The target is a carrier domain-containing protein from Streptomyces.

Target sequence: MPGRTPSSPSETPSADATPAGQQLARLCELFGQSLGTPCGPRDSLFDLGGDSLTVTRLISSVHRELAAELTFQDVIDHPSPHELAQLVGGAGRPPGDSP

Starting binder sequence: ETLAELIEELVEVALSGDDEEDKKEYVEEIKEKAEKKKSDPKVELLLDMLFQLVDYYFKSDDDDEDSEDIKSSIKDIRDYLIDYVSDD

All structures and binding effects described here are computed, so however plausible they seem, they remain unmeasured predictions.

The first round makes D66E and D76E in the binder's fourth helix, and the design ranks about the same. E66 keeps the salt bridge to target R57 and also reaches target L53. Whereas D76 only grazes target T71 and F72, the longer E76 rests against them and hydrogen bonds to the F72 backbone. The added contacts bring no net gain, and the starting design remains the template on which mutations are made.

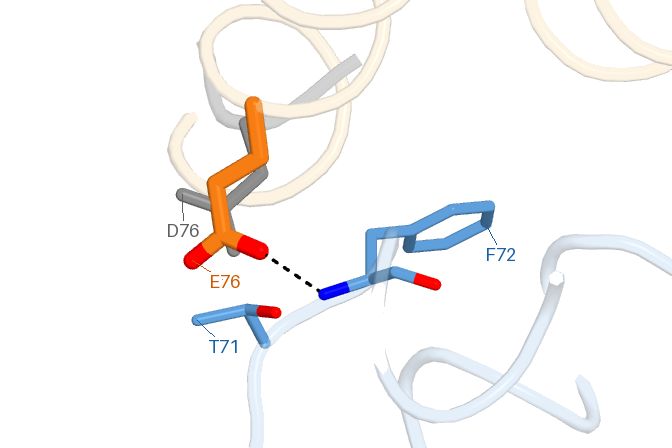
Binder mutation D76E is shown beside target T71 and F72, with the old side chain gray, the new one orange and the target's residues blue. The close-ups each come from a single predicted structure, whose polar contacts are dashed; the discussion ignores those that don't recur across predictions.

Next come L46R, in the third helix, with D66A and D69I, giving a poorer predicted binder. Like the leucine, R46 touches target I76, and it adds a hydrogen bond to target Q73 and a salt bridge to target D77. However, binder K42 loses its own bridge to D77, and A66 cannot pair with target R57. I69 trades a hydrogen bond to target S60 for contact with target T56. The losses appear to outweigh the gains.

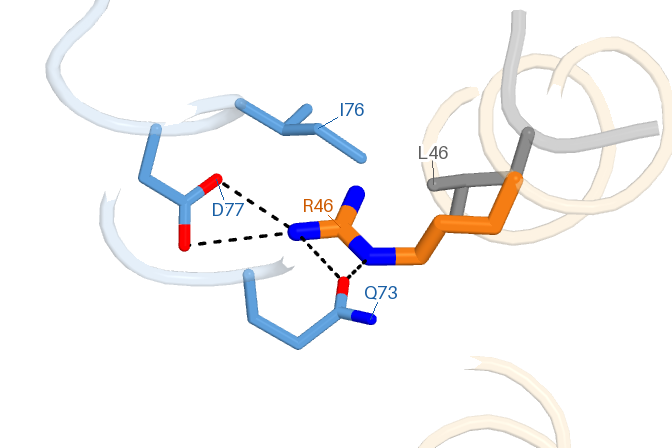
Binder mutation L46R is shown with target Q73, I76 and D77.

Y56M with D76G ranks far worse. In the template, Y56 on the third helix hydrogen bonds to target D51 and lies against target L53, while the variant cannot be placed reliably on the target. Methionine lacks both ring and hydroxyl, and glycine tends to destabilize a helix, so either could be responsible.

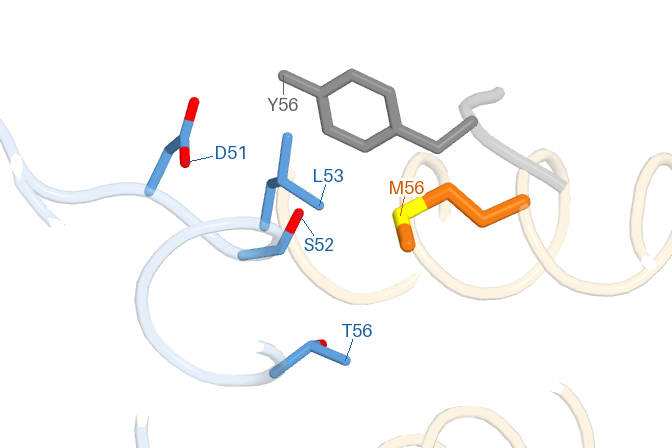
Binder mutation Y56M is shown with target D51, S52, L53 and T56.

The combination of L46Q, D69S and Y80R is computed to be strongly unfavorable. Q46 largely lets go of target I76, and S69 loses the hydrogen bond to target S60. Y80, on the fourth helix, lies across target Q73 and I76 and hydrogen bonds to target D77. Arginine keeps Q73 and forms a salt bridge with D77, but gives up I76. Uncovering this hydrophobic residue may be the main cost.

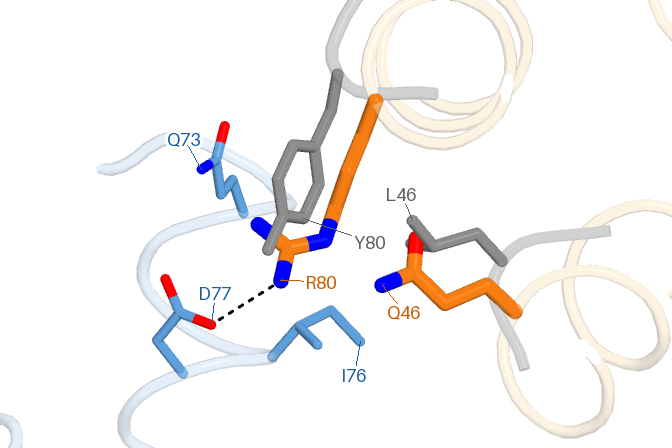
Binder mutations Y80R and L46Q are shown with target Q73, I76 and D77.

L45H and D76Q yield a better predicted binder. On the third helix, position 45 shifts from target I76 to target F46, an aromatic partner that can suit histidine's ring. Q76 reaches target F72 and hydrogen bonds to its backbone. Glutamate makes similar contacts in the first round without a gain, so the neutral amide may fit better, or the histidine may be what helps. Both mutations enter the template.

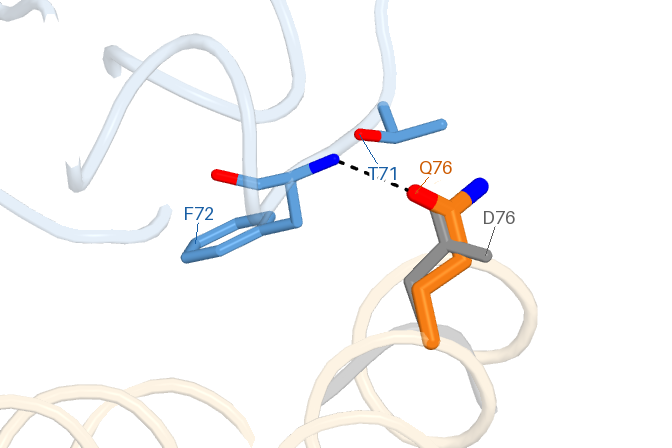
Binder mutation D76Q is shown with target T71 and F72.

With M49V and L53Y, both in the third helix, the design ranks much worse. Template M49 nestles among target F46, S52, F72 and I76, and binder L53 sits against target S52 and F72. The variant has no dependable binding position. Valine is plausibly too short to fill the methionine's space, and tyrosine may be too bulky for the leucine's.

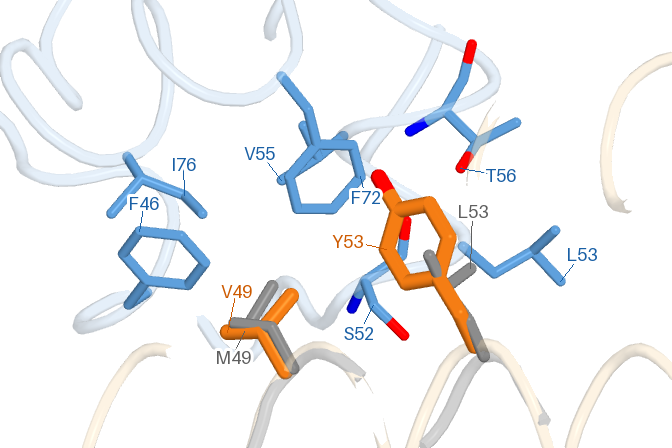
Binder mutations L53Y and M49V, with the variant overlaid on the template's pose, are shown among target F46, S52, L53, V55, T56, F72 and I76.

The round with D66S, I70L and Y80F is computed to be unfavorable. L70, on the fourth helix, touches target L53 just as isoleucine does. S66, however, loses the salt bridge to target R57, and F80 stays on target Q73 but has no hydroxyl for target D77. These polar losses are the likelier explanation.

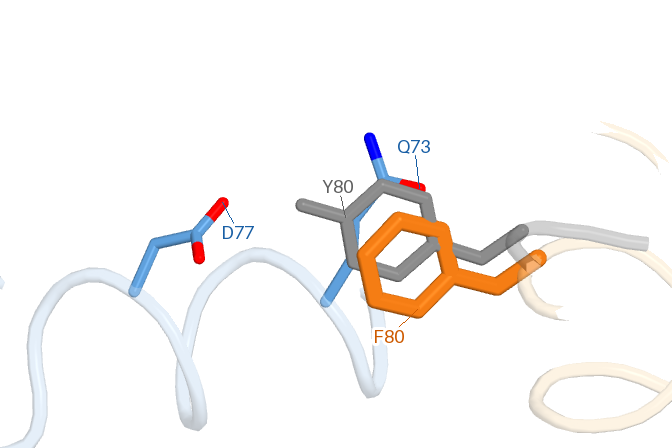
Binder mutation Y80F is shown with target Q73 and D77.

Pairing L53A with Y80F produces a far poorer predicted binder. Its placement is too uncertain to read contacts from, but alanine removes most of the side chain that covers target S52 and F72. Since the previous round tolerates F80 with a smaller decline, a cavity at binder position 53 is a reasonable suspect.

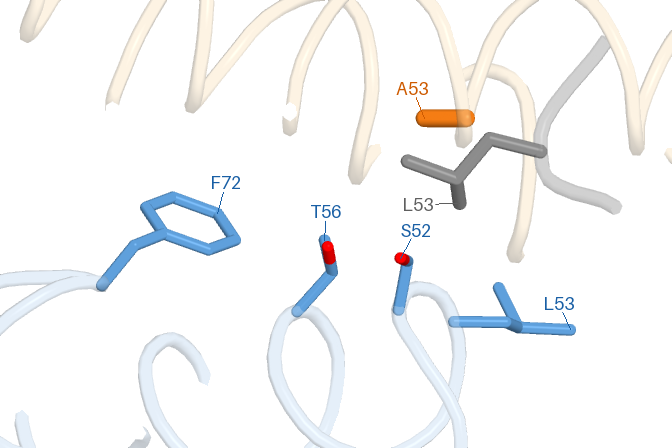
Binder mutation L53A is shown with target S52, L53, T56 and F72.

D69N, I70K and Y80F together rank far worse. Again the modelled complex is unreliable. D69 only brushes target T56 and S60 in this template, so its replacement seems a lesser concern. K70 puts a charge where isoleucine meets the hydrophobic target L53, which may compound the loss of the Y80 hydroxyl.

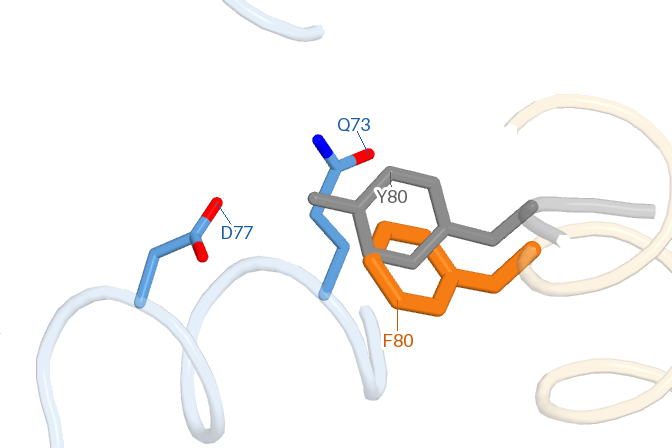
Binder mutation Y80F is drawn next to target Q73 and D77.

D66E with I77L is computed to be favorable. The partners stay the same: the acid at 66 pairs with target R57, and the hydrophobic residue at 77, in the fourth helix, rests on target F72. The contacts therefore do not explain the gain, though glutamate and leucine both generally suit helices better than the residues they replace. Both join the template.

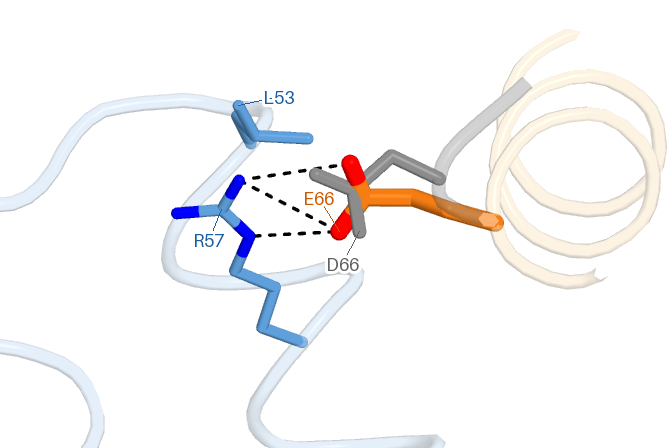
Binder mutation D66E is shown with target L53 and R57.

A much poorer predicted binder results from E66Q and Y80D. Q66 touches target L53 but has no charge to pair with target R57. D80 leaves target Q73, I76 and D77 for target T71, perhaps repelled by the like charge of D77. The binder shifts as well: its M49 loses a backbone hydrogen bond to target S52, and new contacts along the third helix do not compensate.

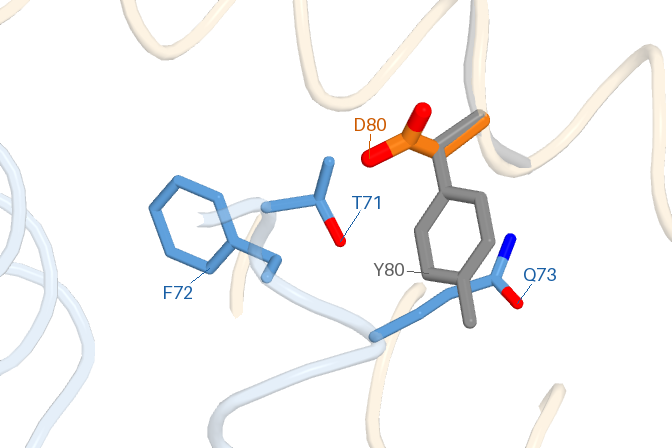
Binder mutation Y80D, with the old binder overlaid on the new pose, is shown near target T71, F72 and Q73.

L46K and Y80W rank worse. K46 still touches target I76 and adds a hydrogen bond to target Q73. W80 keeps Q73 but loses both I76 and the hydrogen bond to target D77. A larger aromatic ring apparently does not reproduce tyrosine's fit, although the lysine's charge beside I76 may also contribute.

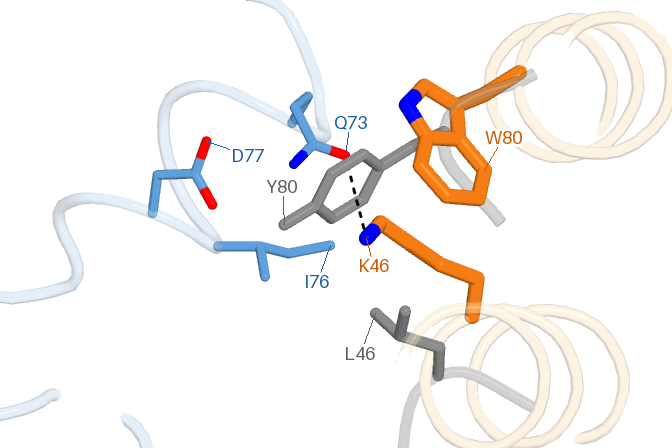
Binder mutations Y80W and L46K are shown with target Q73, I76 and D77.

V85L and D88N, at the binder's C-terminal end, make a better predicted binder. Neither position holds a lasting contact with the target before or after, so the interface offers no explanation. Leucine may steady the end of the fourth helix, and asparagine removes a negative charge. The template takes up both.

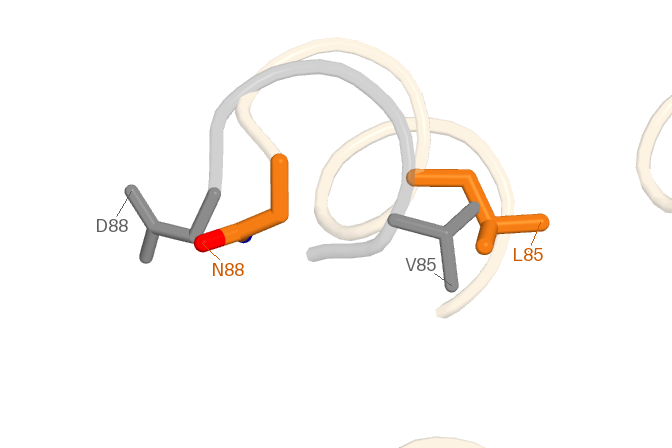
Binder mutations V85L and D88N are shown, with no target residue close enough to draw.

The set E66I, D69N and Y80Q is computed to be highly unfavorable. I66 touches target L53 but forfeits the bridge to target R57, and N69 loses the hydrogen bond that D69 makes to target S60 in this template. Q80 retains target Q73 without I76 or D77. Binder L46 also slips off target I76, and binder Q76 off target T71, suggesting a general loosening.

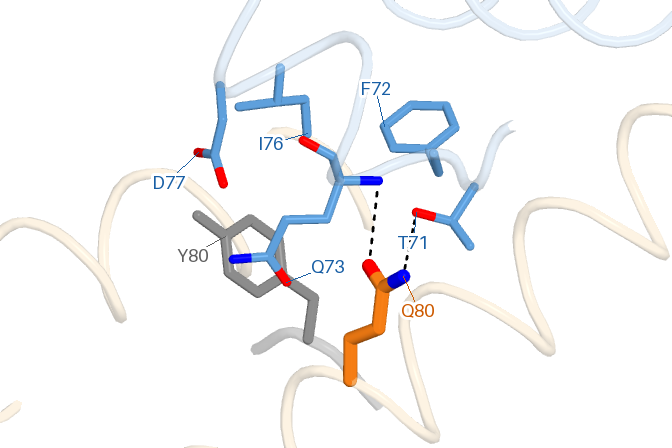
Binder mutation Y80Q is shown with target T71, F72, Q73, I76 and D77.

After Q52R and I70Q, the design ranks far worse. Q52, on the third helix, hydrogen bonds to both the side chain and the backbone of target S52, which the longer arginine scarcely reaches. Polar Q70 no longer holds target L53. Binder Q76 gains contact with target F72, but this seems too little to offset the losses.

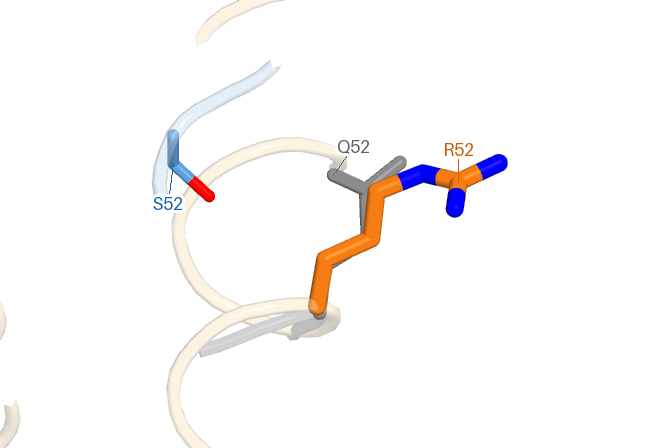
Binder mutation Q52R, with the old binder overlaid on the new pose, is shown beside target S52.

D19S, L46M and D55Y give a better predicted binder. Position 19, in a loop, and position 55, in the third helix, make no sustained target contact in either form. M46 preserves hydrophobic contact with target I76, and binder H45 regains contact with target F46. The flexible methionine may let this helix settle more snugly, but the other mutations could act indirectly, and all three are kept.

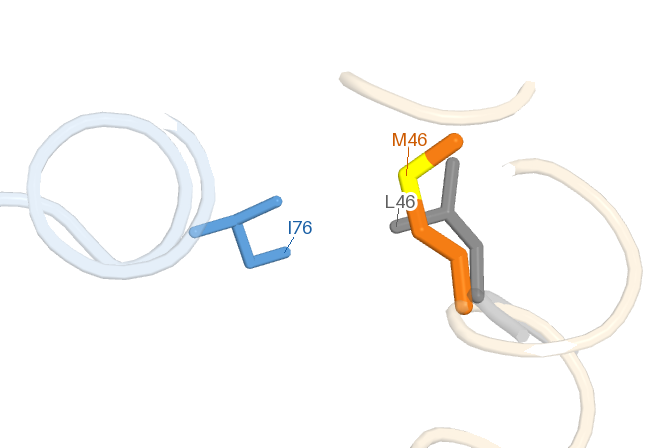
Binder mutation L46M is shown with target I76.

This design is the best overall and ranks far better than the start, with a confidently modelled interface. It carries D19S, L45H, L46M, D55Y, D66E, D76Q, I77L, V85L and D88N.

Final binder sequence: ETLAELIEELVEVALSGDSEEDKKEYVEEIKEKAEKKKSDPKVEHMLDMLFQLVYYYFKSDDDDEESEDIKSSIKQLRDYLIDYLSDN

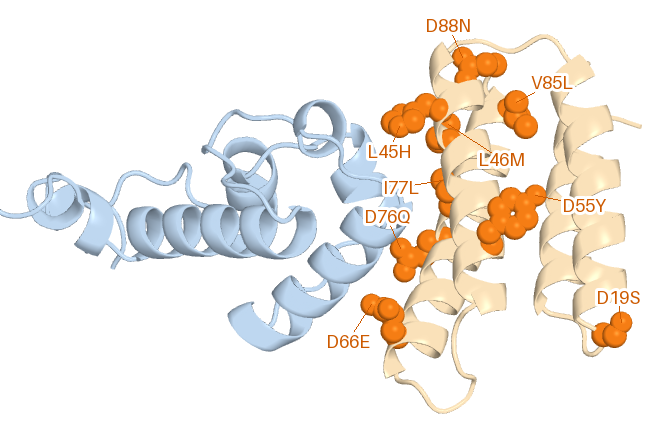
The whole final complex is shown with the target pale blue, the binder pale orange and the side chains that differ from the start as orange spheres.

Because every round changes several residues, preferences at single positions are inferences. The predictions favor a binder whose third and fourth helices cover target F46, L53, F72 and I76 with well-fitting hydrophobic side chains. On the binder, that means methionine at 49, leucine at 53 and 77, isoleucine at 70 and methionine or leucine at 46, with histidine at 45 beside target F46.

Around this core, they favor specific polar partners: binder K42 for target D77, an acid at 66 for target R57, S73 for target T56 and Q76 for the target F72 backbone. Tyrosines at binder 56 and 80 combine packing with hydrogen bonds to target D51 and D77, respectively. Binder Q52 and D69 are also worth retaining, although their hydrogen bonds are not steady features of the final model.

The changes to avoid are those that recur in poorer predicted binders or accompany the steepest declines: replacing either interface tyrosine, removing the charge at 66, putting polar or charged side chains at 46 or 70, shrinking 49, resizing 53 or placing glycine at 76.